Side-chain substitutions in a minibinder against a Streptomyces barstar domain protein

The surface covered by the binder consisted mainly of a loop with an exposed tryptophan and an adjoining helix bearing two aspartates. It belonged to a barstar (barnase inhibitor) domain-containing protein from Streptomyces, and the 65-residue binder lay against it with two helices. All structures and outcomes described here came from computation, not from experiment.

Target sequence: MTGPTPTPPPGPGRYTATLRLDGVRDKAGFLDRCAQDLGLPAWFGQNWDALADCLRDLSWWGRPEEGFVLRVHGWEAFRTAAPEAAATAAEVFAEATGHWADRGTPLTVRYE

Starting binder sequence: SLLKLYIYTSEDYESYLKEFKKYKKLVKENGTPEYIKGLRYISYKQKVHKIRVDILKELVRIASQ

Co-folded model of the target and the binder:
């Protein structure tokens, strides 16, 4: 895979990423912002299945001992603008959280 | 529902098909290892989703009888 290009994440005990949804009003905008803010690989397929695949991987974030935090800024405005896309995104995030809990490395999603 | 699953899977398939066409062009123009890996992944996913769409289409058809 095309992992993180120039800079691997620093190696603290926890890795935090922020997904900024300001101005995002539909599925296409959400997925594009995910690609930008989460450092998704260049081959990211721009669909929900591909996002789920990427969130099960996260190798380009490193392997922090205390796990991952994904802050989702601007969630309520996005939910209002695109309720079906928001519901699907929440399902994808929930499944990713379950995946990482099963591996003993927590992924915590915070909706702000 | 079965119909919702068919619709969502079809959207994923169409998205992978669009990316497949894009990555074929990228590899033809500049076949870096990263682009070739991407094309291989996308090719696999579009084929898998085509099969899923075909199956779901038939299941929806049967369920509507």

Each variant was made from, and compared with, the best design up to that point, called the parent sequence. Only a predicted improvement replaced the parent.

1. The G38A form of the binder was predicted to grip the target about as tightly as the parent sequence. Gly38, in the binder's second helix, only grazed the target's Trp43, whereas alanine rested against it. The added methyl group apparently contributed too little to matter, and glycine stayed.

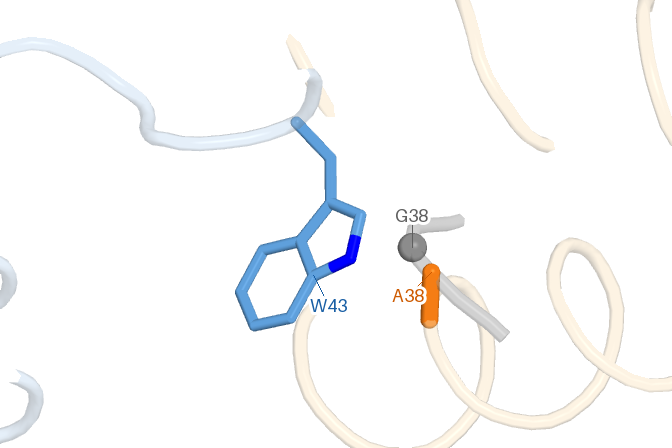
G38A beside target Trp43, with the old side chain in gray, the new one in orange and the target's residues in blue. The close-ups each come from a single predicted structure, whose polar contacts are dashed; the text follows the consensus of the predictions, so the two can differ.

2. With K37M, the modelled binder appeared to bind about as tightly as before. Lys37, in the second helix, brushed the target's Met1, and methionine found no lasting partner. Elsewhere, binder Asp12 settled against target Asp49 without evident benefit. The parent sequence was retained.

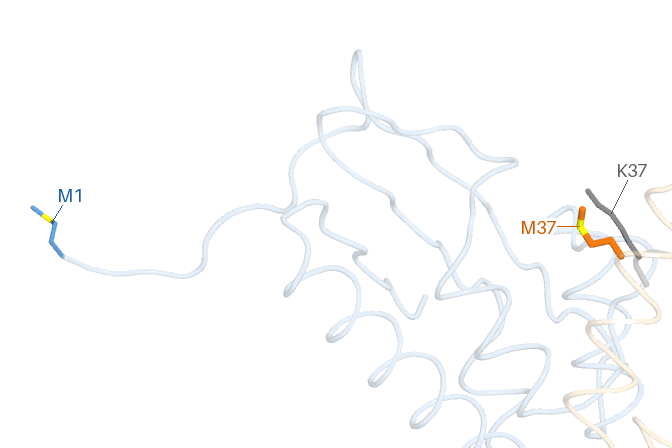
K37M shown with target Met1.

3. With Y8R, predicted binding came out far stronger than for the parent sequence. Tyr8, in the binder's first helix, had made no stable contact. Arginine lay against the target's Trp48 and Thr88 and formed a salt bridge with Glu91, as suits a long side chain with a positive tip. Binder Asp12 also gained a hydrogen bond to the backbone of target Trp48 and contact with Asp49. Y8R was carried forward.

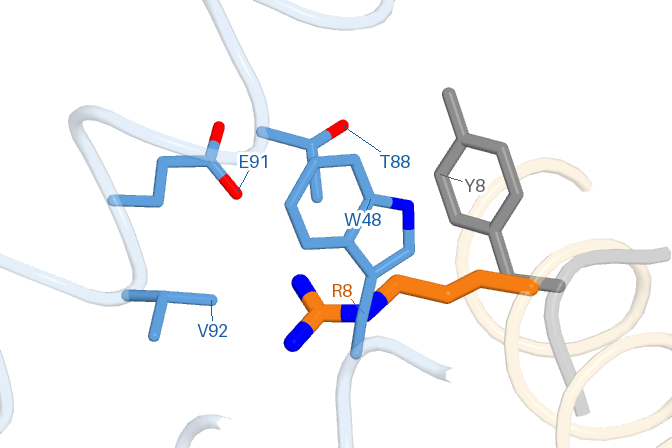
Y8R with target Trp48, Thr88, Glu91 and Val92.

4. Once H49V was made, the binder was expected to bind the target better. His49, in the binder's second helix, had pressed against the target's Asp49, which valine scarcely reached. Binder Glu34 gained contact with target Trp43, while binder Ser15 lost a hydrogen bond to the backbone of target Gly45. Histidine may have crowded the aspartate without bonding to it. Valine was kept.

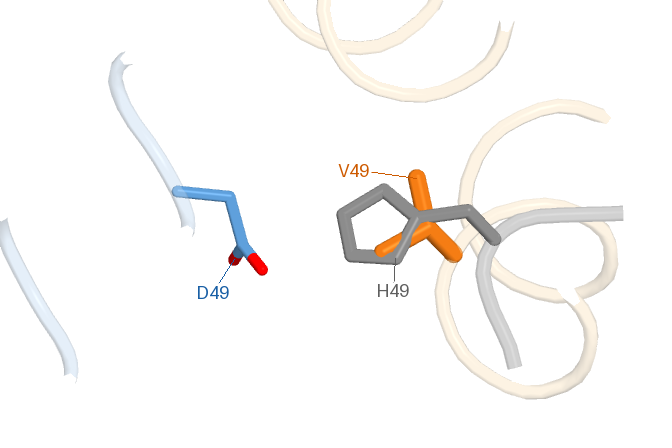
H49V next to target Asp49.

5. The E19D form was predicted to grip the target more tightly. Glu19, in the first helix, had lain against Gly45 in the target's loop, and the shorter aspartate hardly met it. Drawing a carboxylate back from the loop may have left it better exposed to water, although no new contact accounted for the gain. E19D joined the parent sequence.

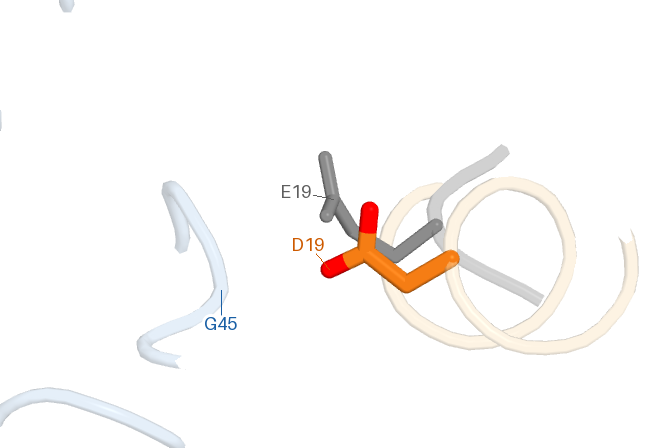
E19D near target Gly45.

6. With Y16H/F20Y/V48K, the modelled binder appeared to bind far less tightly. Tyr16, in the first helix, had covered the target's Asn47, Asp49 and Ala50, hydrogen bonding to Asp49 and the Ala50 backbone. Histidine bonded to Asn47 and Asp49 but packed only against Asn47. Binder positions 20 and 48 had no lasting target contact before or after. This variant alone could not apportion the loss, and all three substitutions were dropped.

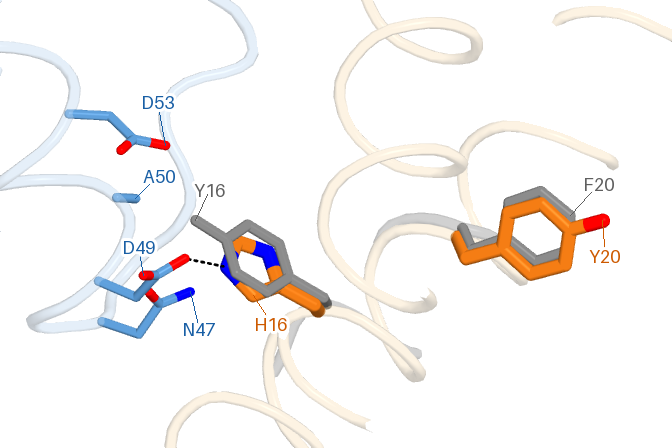
Y16H/F20Y with target Asn47, Asp49, Ala50 and Asp53.

7. With Y16H alone, computed binding came out weaker than for the parent sequence. Histidine held on to target Asp49 but gave up Asn47 and Ala50, a plausible cost of the smaller ring in this setting. Binder Asp12 and Lys37 lost contact with target Asn47 and Trp43, respectively, although binder Tyr41 gained contact with target Asp53. Tyrosine stayed. The larger loss in variant 6 suggested that F20Y, V48K or both had done additional, indirect harm.

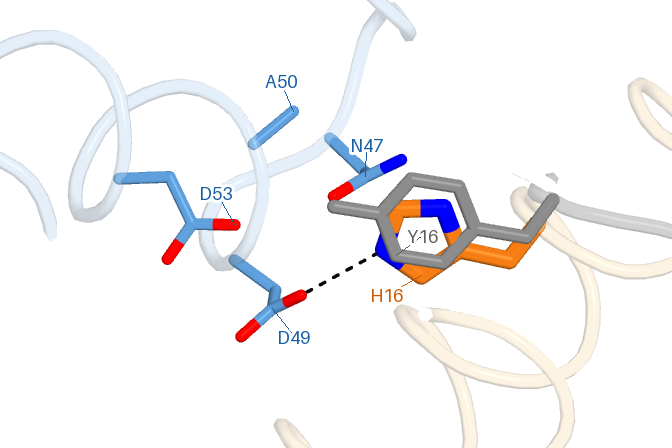
Y16H with target Asn47, Asp49, Ala50 and Asp53.

8. Once V49H was made, the binder was expected to bind worse. This reversal put the histidine ring in the second helix back against the target's Asp49, which valine had only skimmed. As in variant 4, the side chain making less contact was favored, so valine remained.

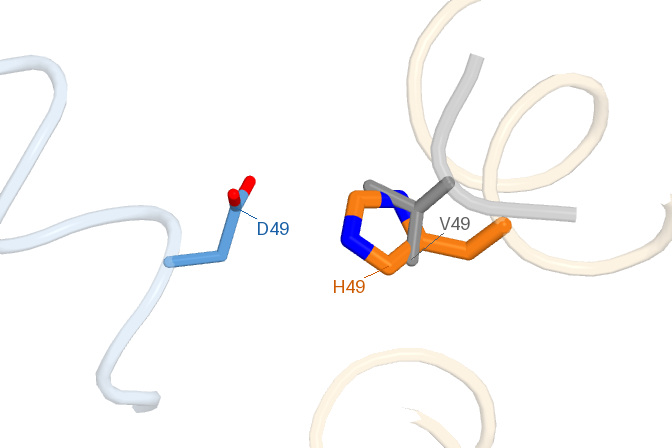
V49H next to target Asp49.

9. The R52H form was predicted to grip the target about as tightly as the parent sequence. Arg52, in the second helix, formed a salt bridge with target Asp49, while histidine made no persistent contact. The bridge seemed dispensable, perhaps because binder Lys45 already paired with the same aspartate. Arginine was retained.

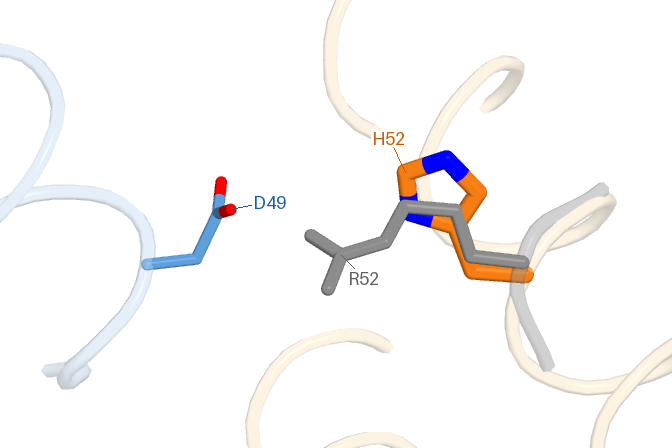
R52H shown with target Asp49.

10. With D12E, the modelled binder appeared to bind less tightly. Both acids at this first-helix position touched the target's Asn47 and Asp49 and sat near the latter's negative charge. The hydrogen bond to the target's backbone, however, moved from Trp48 to Asp49. The extra methylene probably placed the carboxylate less well, and aspartate stayed.

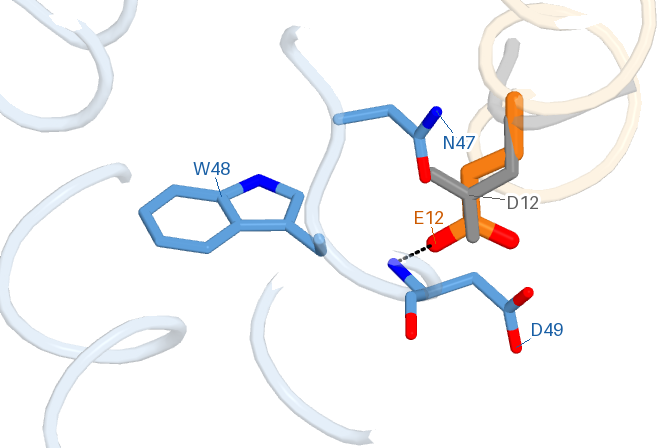
D12E with target Asn47, Trp48 and Asp49.

11. With Y16H/I42H/S43D, predicted binding came out stronger than for the parent sequence. In the binder's second helix, Ile42 had only grazed target Trp43, whereas His42 hydrogen bonded to its backbone. Binder position 43 made no stable contact as serine or aspartate. His16 this time lay against the target's Asn47, Asp49 and Ala50 and bonded to the first two. Binder Tyr41 gained contact with target Asp53, and binder Lys37 left target Trp43. Since Y16H alone had been unfavorable, one or both companions presumably compensated for it or helped it fit. All three were carried forward.

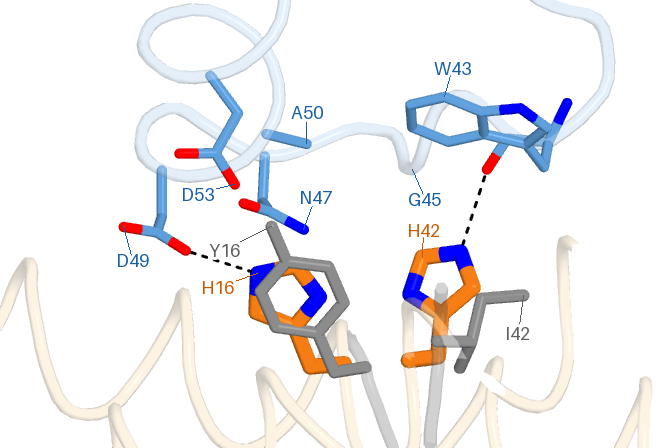
Y16H/I42H with target Trp43, Gly45, Asn47, Asp49, Ala50 and Asp53.

12. Once R8V was made, the binder was expected to bind about equally well. Valine, in the first helix, just reached target Trp48 and lost both the contact with Thr88 and the salt bridge to Glu91. The gain in variant 3 may therefore have owed as much to removing tyrosine as to adding arginine's contacts. The parent sequence kept Arg8.

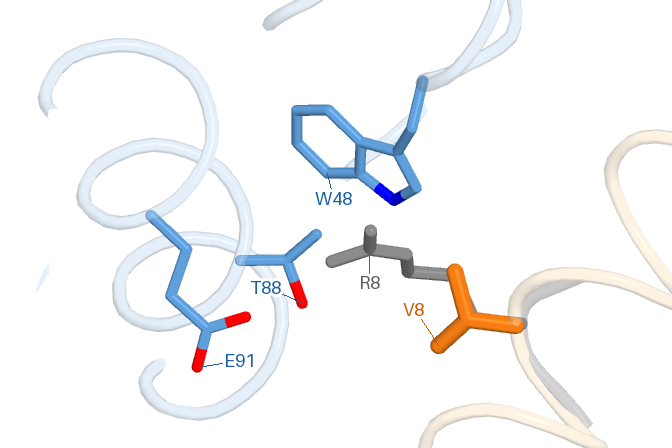
R8V with target Trp48, Thr88 and Glu91.

13. The K45N form was predicted to grip the target far less tightly. Lys45, in the second helix, had formed salt bridges with the target's Asp49 and Asp53, despite the nearby positive charge of target Arg56. The short, neutral asparagine hardly reached Asp49, and binder His16 lost contact with target Ala50. Leaving the acidic pair without this countercharge was the likely cause. Lysine stayed.

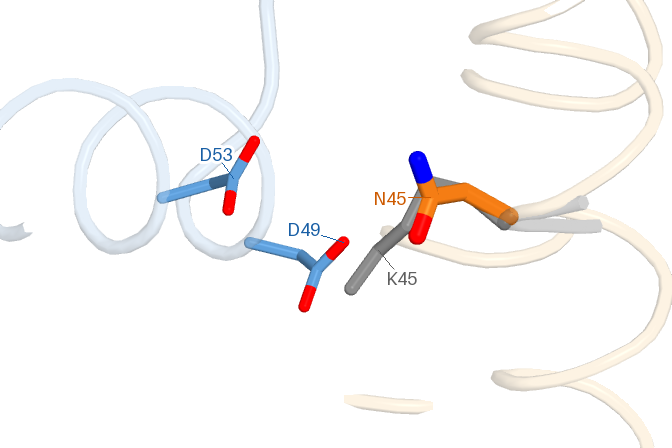
K45N with target Asp49 and Asp53.

14. With R8A/H42R/K45M, the modelled binder appeared to bind far less tightly. The substitutions replaced the binder side chains that had bonded to the target's Glu91, Trp43 backbone and aspartate pair, respectively. The variant could not be placed reliably on the target, so its contacts were unknown. Loss of the charge at position 45 was a reasonable suspect but was not isolated. None of the three was kept.

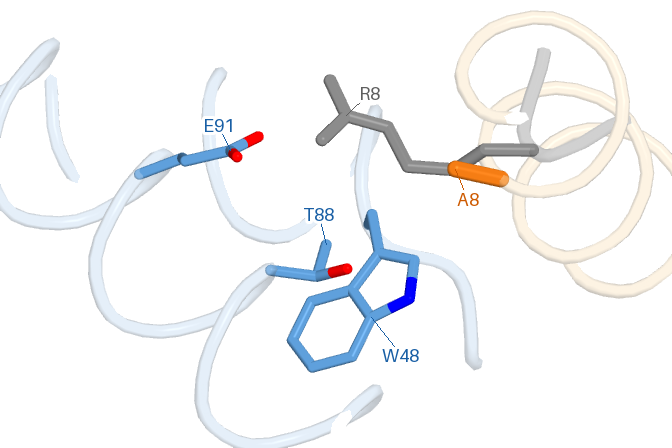
R8A with target Trp48, Thr88 and Glu91, the variant laid onto the parent's pose.

15. With K45V, computed binding came out far weaker than for the parent sequence. Again, no dependable bound arrangement emerged. A short hydrocarbon side chain could not replace lysine's salt bridges to target Asp49 and Asp53, which supported the inference that this second-helix position needed a positive charge. The substitution was discarded.

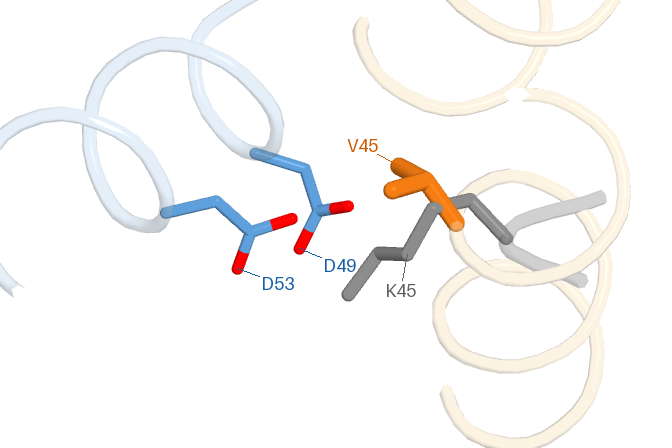
K45V with target Asp49 and Asp53, the variant laid onto the parent's pose.

16. Once D12N was made, the binder was expected to bind worse. Asparagine, in the first helix, preserved both the hydrogen bond to the backbone of target Trp48 and the contact with Asp49, and binder Lys45 no longer sat close to target Arg56. These contacts did not explain the loss. Aspartate was retained.

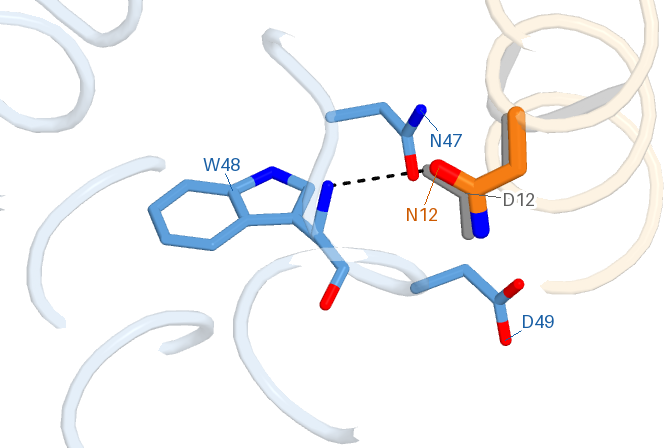
D12N with target Asn47, Trp48 and Asp49.

17. The K45R form was predicted to grip the target about as tightly as the parent sequence. Arginine kept the salt bridges to target Asp49 and Asp53, leaned against Asp53 and remained near Arg56. Binder Asp12, Lys37 and Val49 gained contact with target Trp48, Trp43 and Asp49, respectively, without net benefit. Either long, positive side chain seemed to serve, and lysine stayed.

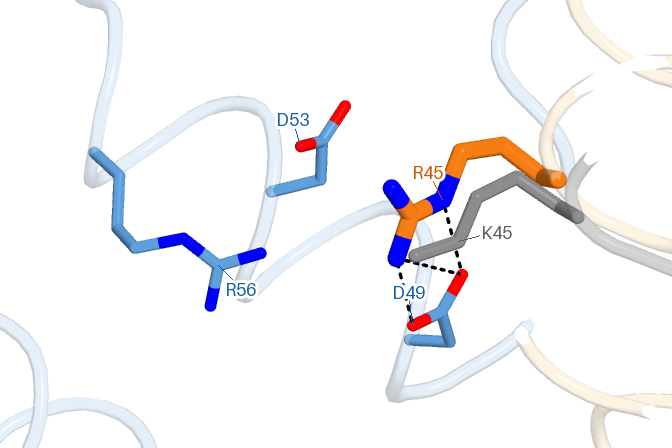
K45R with target Asp49, Asp53 and Arg56.

18. With R8Y, the modelled binder appeared to bind less tightly. Back in the first helix, tyrosine touched target Thr88 but lacked arginine's contacts with Trp48 and Glu91. Binder Lys45 also no longer lay close to target Arg56. Because valine had been tolerated without a salt bridge, a poor fit of the aromatic ring seemed likelier than lost charge alone. Arginine remained.

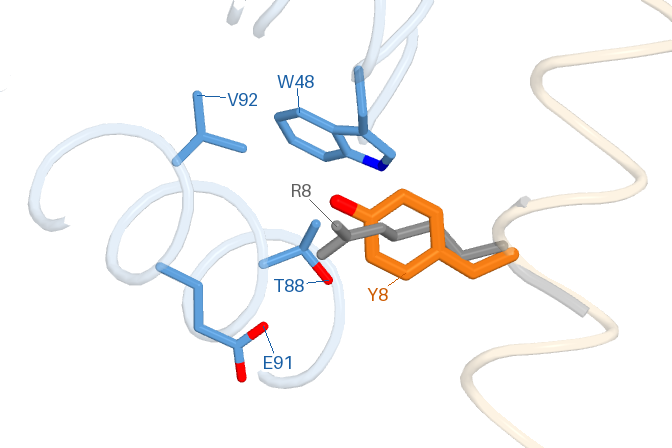
R8Y with target Trp48, Thr88, Glu91 and Val92.

The best design overall was variant 11, which carried Y8R/Y16H/E19D/I42H/S43D/H49V relative to the start. It was predicted to bind far better than the starting sequence, and its interface was modelled with confidence.

Final binder sequence: SLLKLYIRTSEDYESHLKDFKKYKKLVKENGTPEYIKGLRYHDYKQKVVKIRVDILKELVRIASQ

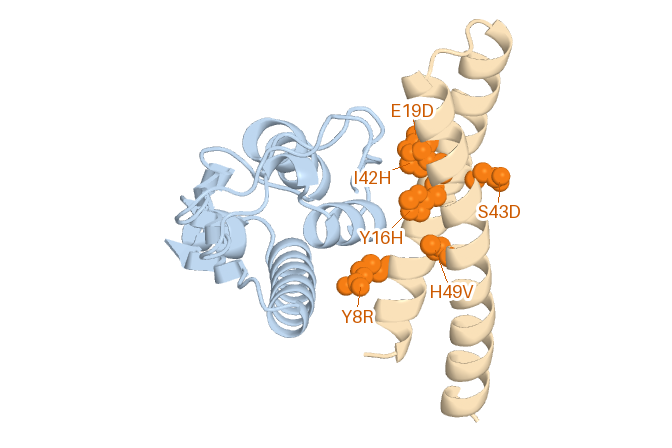
The whole final complex, with the target in pale blue, the binder in pale orange and the side chains that differ from the start as orange spheres.

Above all, the predictions favored a long, positive side chain, lysine or arginine, at binder position 45, facing the target's Asp49 and Asp53. At binder position 12, beside the backbone of target Trp48, they preferred aspartate to glutamate or asparagine. Binder position 8 accepted arginine or valine, while smaller side chains did better at 19 (aspartate) and 49 (valine). Histidine at 16 was favored only in the company of binder His42 and Asp43. Binder Glu11 paired with target Lys27, binder Ser15 bonded to target Asn47, and binder Tyr23 and Tyr41 lay against target Trp43, but these positions were never varied. The predictions argued against a neutral residue at binder position 45, tyrosine at 8, histidine at 49, and Y16H either alone or with F20Y/V48K.